# Reading the interface between a nanobody and SKIP4

The starting design is a 122-residue nanobody that lays its CDR3 loop across strands and loops of SKIP4, an F-box/kelch-repeat protein from Arabidopsis thaliana. Every structure and binding outcome here is computed, and nothing has been measured.

Target sequence: MACIVEDPQRAGQSNETQIALISGVPDDISKSCLARVPREYHMAMKCVSRRWRDFVCSDEMCDYRNEFNLAESWIYALCRDISGGVFLHMLNPFSSRRSWKRINDYPYIPMREGMGFAVLGKRLFVLGGCGWLEDATDEIYCYDAAMNTWFDVVPPLSTKRCYFACETLDGKIIAIGGLGLNPNAKRTWDIYDPLTRTCKSCSDVNIVPEMEDSFVMDGRIYIRGGVGGSSTAVYSASSGIWERMDDDMASGWRGPAVVVAGDLYVLDQTFGAKLTMWCKDTRMWIHIGKLSQLVMKQPCRLVSIGNSIFVIGKDCSTVVIDVENVRKNKMNGVMVCSSIPKTWDDDIDVISCKSVAI

Starting nanobody: QVQLQESGGGLVQPGGSLRLSCAASGFTFSQHEMSWVRQAPGEGREWVSAISGYGGSTYYADSVKGRFTIARDNVKNTLYLLMDSLKSDDTAVYYCARSTYNWGYFVIFDIWGQGTQVTVSS

In silico complex, binder last:
């Protein structure tokens, strides 16, 4: 279990005297009780006292919830409005009122394209990208989902990048390829470790320079690039070695991908938006079902929680697909769907989606 | 009332020097890490330097290492930034900020000063 440890040198700058978390209750028992409160109430708990706020936002609470399997996954969508402004929406998928909520966008993220979006623990990262006045940047914005605030100081990437593959693996963020003023960015990758401020830039002539999509499965980053997704590659973070992707697997990767319980699912967007699953045993793609073009306007993004796939399209319009029946029935799955309403206000494009467990 | 007030900015020639000051009031200054953050016209905020509450640790952005020195006087509740070998890219509004949360080198600030303008031009 990976735990992000706060820097002791900087922590506790005003911790001289403490009032009990709950009057008449030992603090260790109080912490056990507070850590079991459902995530939807954590915002309210922060308003009770300074000690409650500090505990709710702490690594100690996060570690307890992970240890006891109490962590809850919420979905975060990186979005762009019609003016080009970049911001986050958030969804609690298990709330009785399932609706997207806009996250406070201070500090303001500059208007940019081709940004990376990654999650490490309770934190979301928006990396790189390009804009009208600057080709590519190495800047990173970081949102802490437990504290519900943006960091003001975030160490940058070592290489300016846009339109690159960006994934989290083994406690590090891997930024691969992309475009920039420096043509060498296309064949490099950065290994970004947030805790040590180390960002190693590596290179390999075998890296595909035009990145379109990626996913993580079995300790590897799978990458699709080139015109029409014609090039594929596999990166093993543990060894640092580039491997060849299975040709039959690659041939069916024609849309956004997500991994559910070790199984690869792709929303194949060639005529009619079909959900397919890679069957490792037979080395074949299995048709799961078709999504209505009226409901899911491209581009769509995929994220999973448990046995549910969330298909998120324009204005955060969302279809939830339960694939448990597919896994039980093997070859003849029945697609079970539900929906979550779009946002009401703006003409919003969804750039990327991730889940954060707290 | 918690306040941070910067001073010492101005116009200077390339290669010149300036000393910025930040007066702190309304809190126990020595217990907090303090930073300098700058913002050039049309740019985002750029962290410049930080110093621990007791002054034992200093941190610098790569763009200013060897040229800038951060210091604090916990008796006078004052933060300083000594800037040498100034370049045109150092032109910015400089802010003094108090850290409220750290995660490694990631920082959240809860109190900001009003800023002081530094202009480096010939």

Numbering runs sequentially along each chain, without an antibody scheme. The binder's Tyr101, Trp103, Phe106 and Ile108 gather around target Phe151, while the backbone of binder Val107 hydrogen-bonds to target Asp152 and Val153. Salt bridges join binder Glu33 to target Arg10 and binder Arg45 to target Asp152.

## Val107Pro

What does proline do at this CDR3 position? Predicted binding is greatly reduced, and no reliable pose emerges. Valine pairs its backbone with target Asp152 and Val153. Proline lacks an amide hydrogen and restricts the backbone, so it probably disrupts that pairing.

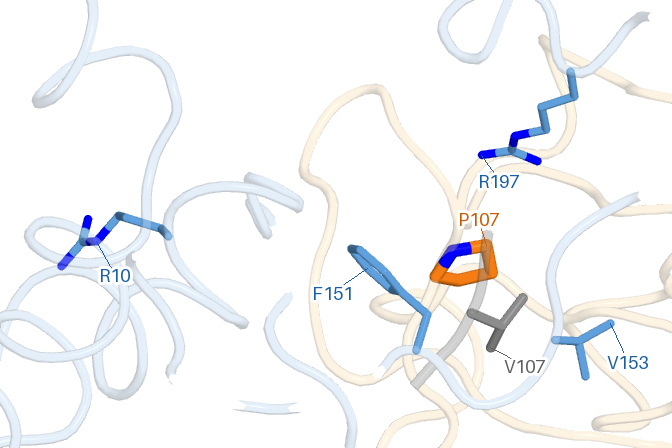
Val107Pro, with the old side chain gray, the new one orange, and target Arg10, Phe151, Val153 and Arg197 blue. Throughout, dashed lines are the polar contacts of just the one model drawn; the description keeps to bonds found in a majority of the models.

## Tyr105Glu

How does an acid fare in place of this CDR3 tyrosine? The candidate comes out behind in the prediction. Tyrosine rests against target Thr196 and Arg197, whereas glutamate keeps only Arg197, forming a salt bridge. The pose shifts, and the charge pair apparently fails to make up for the ring.

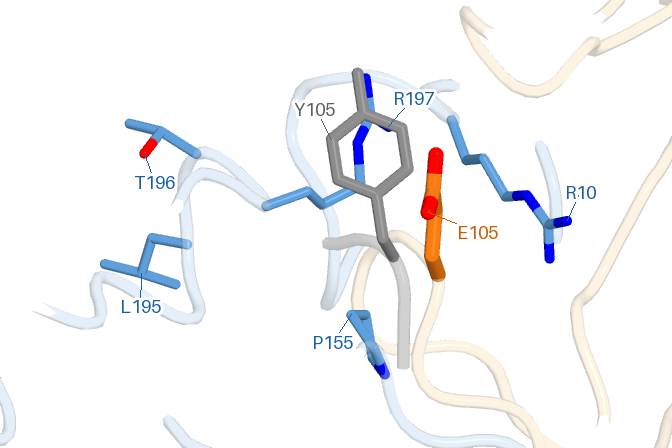
Tyr105Glu beside target Leu195, Thr196 and Arg197.

## Val107Tyr

What if position 107 carries an aromatic ring? Predicted binding is greatly improved, and this becomes the running best. Tyrosine preserves the backbone bonds to target Asp152 and Val153, trading valine's packing against Val153 for a hydrogen bond to target Arg10. Binder Arg45 now meets Val153 as binder Trp47 leaves it. Both the longer reach and this rearrangement may contribute.

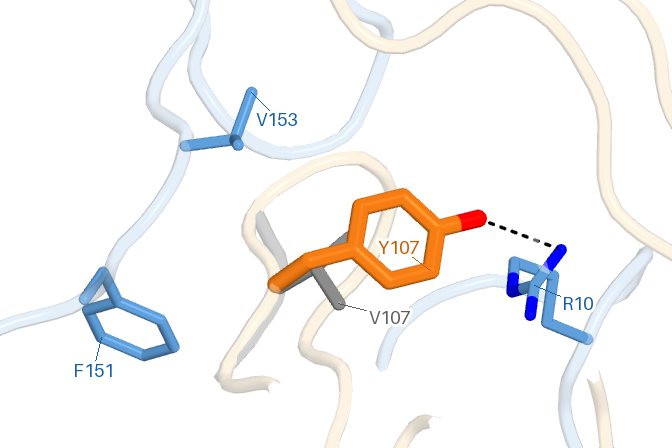
Val107Tyr with target Arg10, Phe151 and Val153.

## Phe106Met + Ile108Met

What happens with two methionines in CDR3? Predicted binding is essentially unchanged, so neither is kept. Binder Met106 retains most of phenylalanine's hydrophobic partners but loses target Pro155 and Tyr192. Binder Met108 adds target Thr149 to Met147 and Phe151. The pose shifts, and gains and losses may cancel.

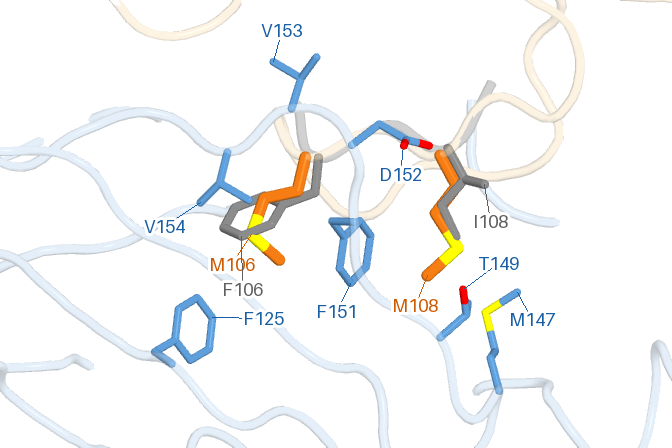
Phe106Met + Ile108Met among target Phe125, Met147, Thr149, Phe151 and Val154.

## Asn102Asp

Does it matter if this CDR3 amide becomes an acid? The candidate comes out far behind in the prediction. Asparagine only grazes target Arg10, and aspartate finds no lasting partner in a shifted pose. So small a lost contact does not explain so large a drop.

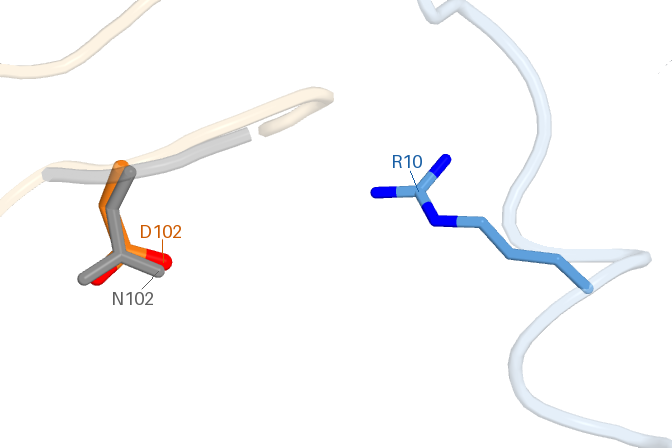
Asn102Asp shown with target Arg10.

## Trp103Val + Tyr107Leu

What follows when two CDR3 aromatics turn aliphatic? Predicted binding is sharply reduced, with no dependable pose. In the running best, Trp103 covers target Arg123, Phe125, Phe151, Pro194 and Leu195, and Tyr107 bonds to target Arg10. Valine offers less surface and leucine has no hydroxyl, but this pair cannot separate their effects.

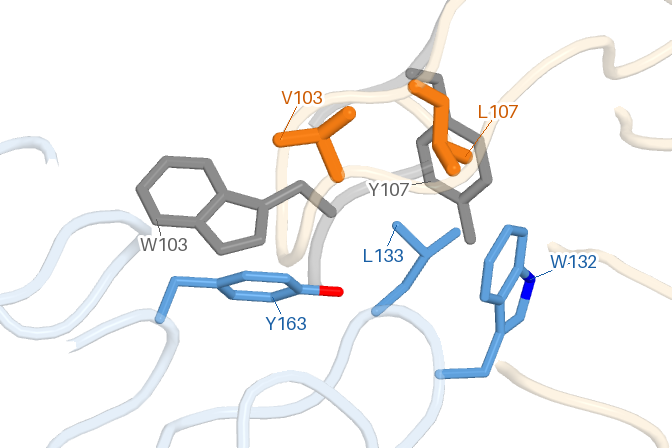
Trp103Val + Tyr107Leu, with the old binder overlaid on the new pose near target Trp132, Leu133 and Tyr163.

## Tyr54Ser + Phe106Leu

How do smaller side chains in CDR2 and CDR3 compare? This candidate comes out ahead in the prediction, and both substitutions carry forward. Binder position 54 has no stable target contact before or after. Leu106 keeps target Phe125, Cys142, Phe151, Val154, Pro155 and Pro194, losing only Tyr192, while binder Tyr105 gains packing against target Leu195 and Thr196. Leucine may suit this hydrophobic pocket while letting its neighbour settle, though the serine could share the credit.

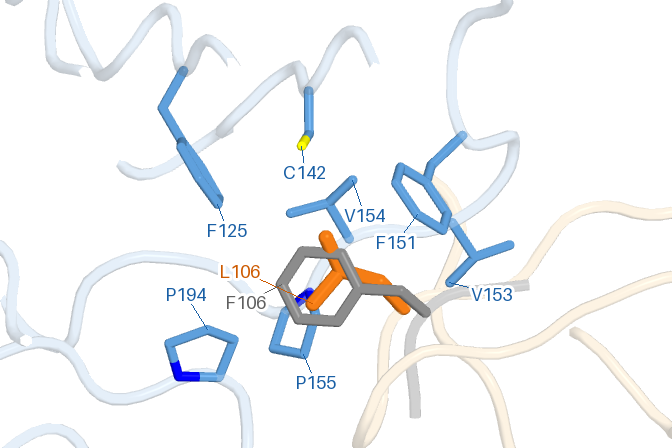
Phe106Leu among target Phe125, Cys142, Phe151, Val154 and Pro194.

## Gln31Asp + Gly104Tyr

What about an acid in CDR1 and a ring in CDR3? The pair falls far behind in the prediction and yields no trustworthy pose. Binder Gln31 has no regular partner, while Gly104 brushes target Pro194 and Leu195. Tyrosine might crowd that spot or distort the loop, although the aspartate cannot be ruled out.

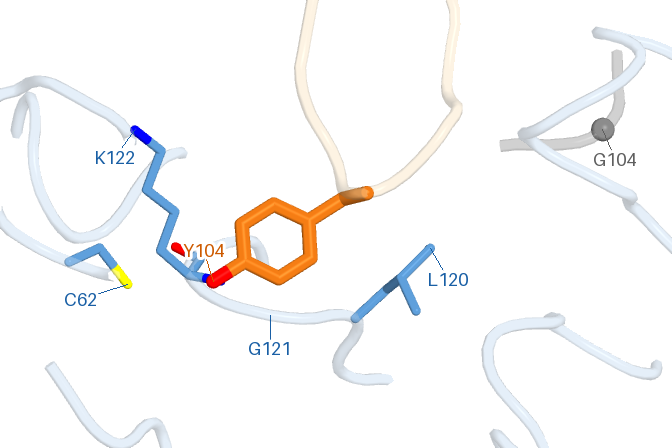
Gly104Tyr, with the old binder overlaid on the new pose near target Cys62, Leu120, Gly121 and Lys122.

## Ser57Thr + Tyr105Asp

How does aspartate at 105 fare alongside a CDR2 threonine? Predicted binding is reduced. Neither residue at 57 holds the target. Binder Tyr105 lies against target Leu195, Thr196 and Arg197 and shares a backbone bond with Pro194. Aspartate keeps only Arg197, as a salt bridge, and the shifted pose puts it near the like charge of target Glu6. This echoes the glutamate result, suggesting that broad packing matters more here than charge pairing.

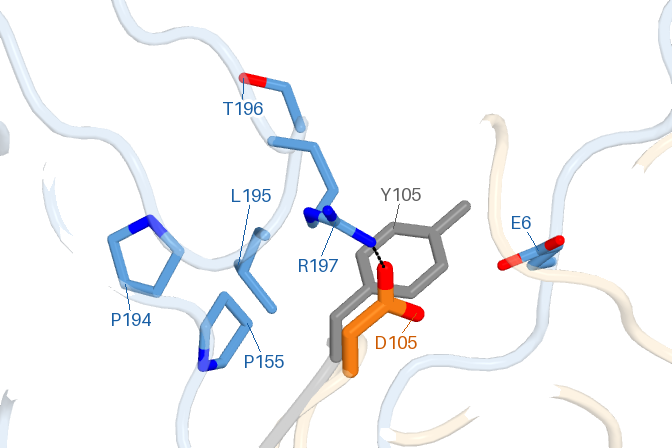
Tyr105Asp with target Glu6, Pro194, Leu195, Thr196 and Arg197.

## Gln31Tyr + Tyr107Met

What if CDR1 gains a tyrosine and CDR3 gives one up? The prediction puts this candidate behind the running best. Binder Tyr31 gains a backbone hydrogen bond to target Arg10, and Met107 keeps the pairing with target Asp152 and Val153. Tyr107 no longer shows its Arg10 bond in the running best, so losing that bond is no explanation. Binder Tyr105 does slip off target Leu195, but the cause remains unclear.

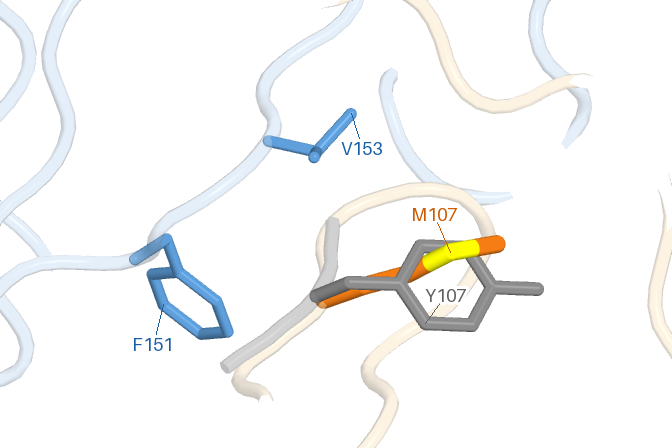
Tyr107Met beside target Phe151 and Val153.

## Gln31Asn + Ile108Met

What comes of a shorter amide at 31 with methionine at 108? Predicted binding is slightly improved, and both join the running best. Position 31 still makes no lasting contact, and Met108 touches the same target Met147, Thr149 and Phe151 as isoleucine. A flexible chain may fit a little better, but the contacts single out neither substitution.

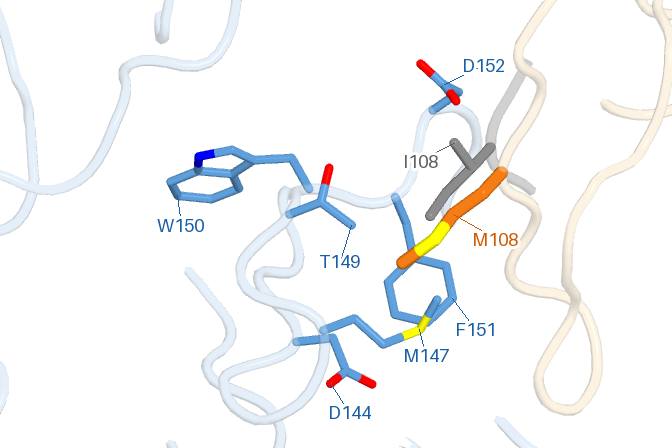
Ile108Met against target Met147, Thr149 and Phe151.

## Trp103Val

How does valine at 103 behave alone? Predicted binding is about the same, and tryptophan stays. Valine keeps target Arg123, Phe151 and Leu195 but loses Leu120 and Pro194. The pose shifts, and new contacts, including a salt bridge from binder Arg45 to target Asp152, may compensate. This casts suspicion on Tyr107Leu in the earlier pair, though the surrounding sequence has since changed.

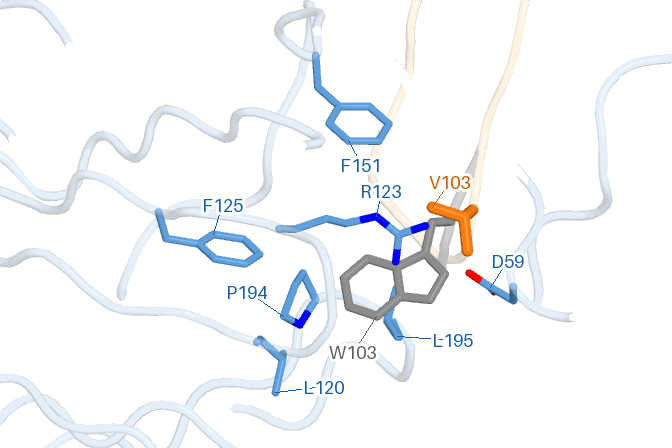
Trp103Val with target Leu120, Arg123, Phe151, Pro194 and Leu195.

## Asn31Leu + Trp103Thr

And what of threonine at 103, with leucine at 31? The candidate comes out behind in the prediction. Binder Leu31 just reaches target Asn15. Of tryptophan's partners, Thr103 keeps only target Phe151, adding a backbone bond to target Asp7 as the pose shifts. Binder Tyr105 also loses its hold on target Pro194, Leu195 and Thr196. Since similarly sized valine is tolerated, polarity may be the problem, though Leu31 could contribute.

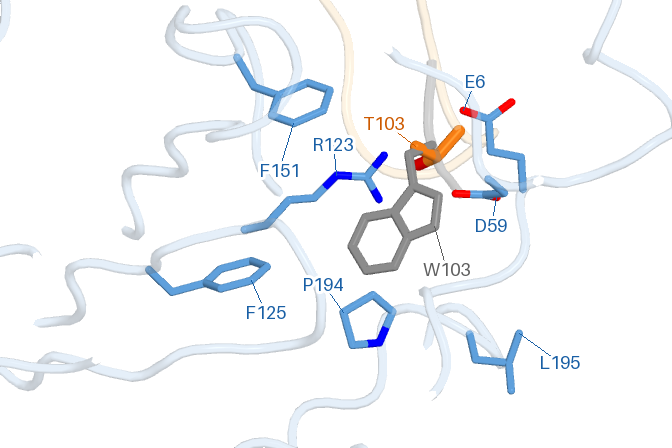
Trp103Thr with target Arg123, Phe151, Pro194 and Leu195.

## Met108Trp

What does a large ring do at 108? Predicted binding is greatly reduced. Tryptophan keeps methionine's partners and adds target Asp144 and Trp150, with a hydrogen bond to the latter's backbone. However, binder Tyr101 leaves target Met147, and binder Val37 leaves target Val153. The bulk may displace its neighbours, so extra local contacts need not make a better interface.

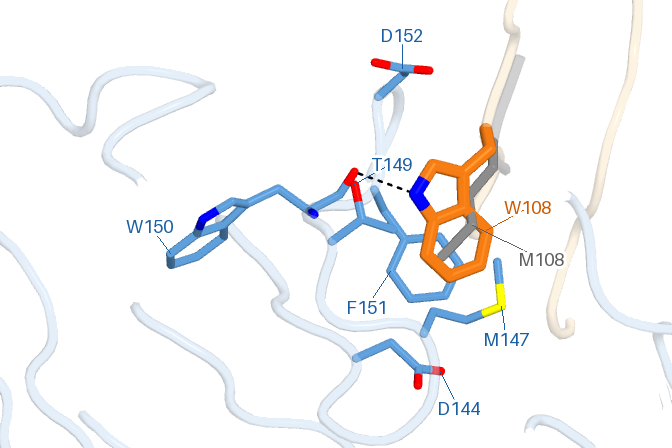
Met108Trp among target Asp144, Met147, Thr149, Trp150 and Phe151.

## Gln31Asn + Tyr54Ser + Phe106Leu + Val107Tyr + Ile108Met

The best design overall carries these five substitutions. It comes out far ahead of the start in the prediction, with a confidently modelled interface.

Final nanobody: QVQLQESGGGLVQPGGSLRLSCAASGFTFSNHEMSWVRQAPGEGREWVSAISGSGGSTYYADSVKGRFTIARDNVKNTLYLLMDSLKSDDTAVYYCARSTYNWGYLYMFDIWGQGTQVTVSS

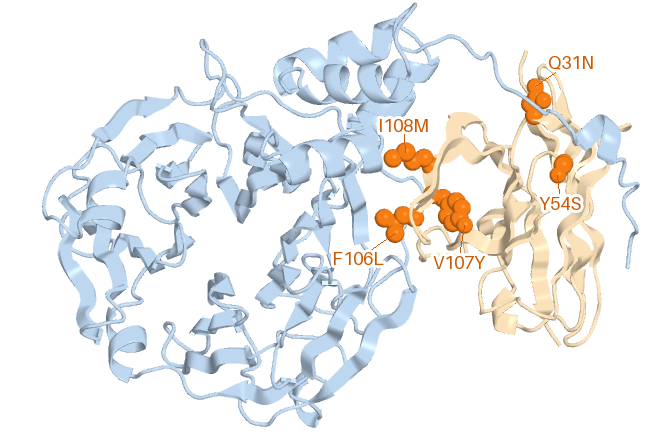
The final complex, with the target pale blue, the binder pale orange and the side chains that differ from the start as orange spheres.

Against SKIP4, the predictions favor a CDR3 that surrounds target Phe151 with hydrophobic side chains and pairs its backbone with target Asp152 and Val153. Binder position 107 supplies that pairing, and tyrosine there is the only substitution to give a gain on its own. Medium-sized hydrophobic residues suit its neighbours, with leucine at 106 and methionine at 108.

Elsewhere on the binder, the favored design keeps Tyr101 bonded to target Arg123, Tyr105 along target Pro194 to Arg197, and a nonpolar residue at 103, where tryptophan and valine fare similarly. The predictions disfavor proline at 107, tryptophan at 108, aspartate at 102 and acids at 105. On the weaker evidence of paired substitutions, they also favor keeping Gly104 and avoiding threonine at 103 and leucine or methionine at 107.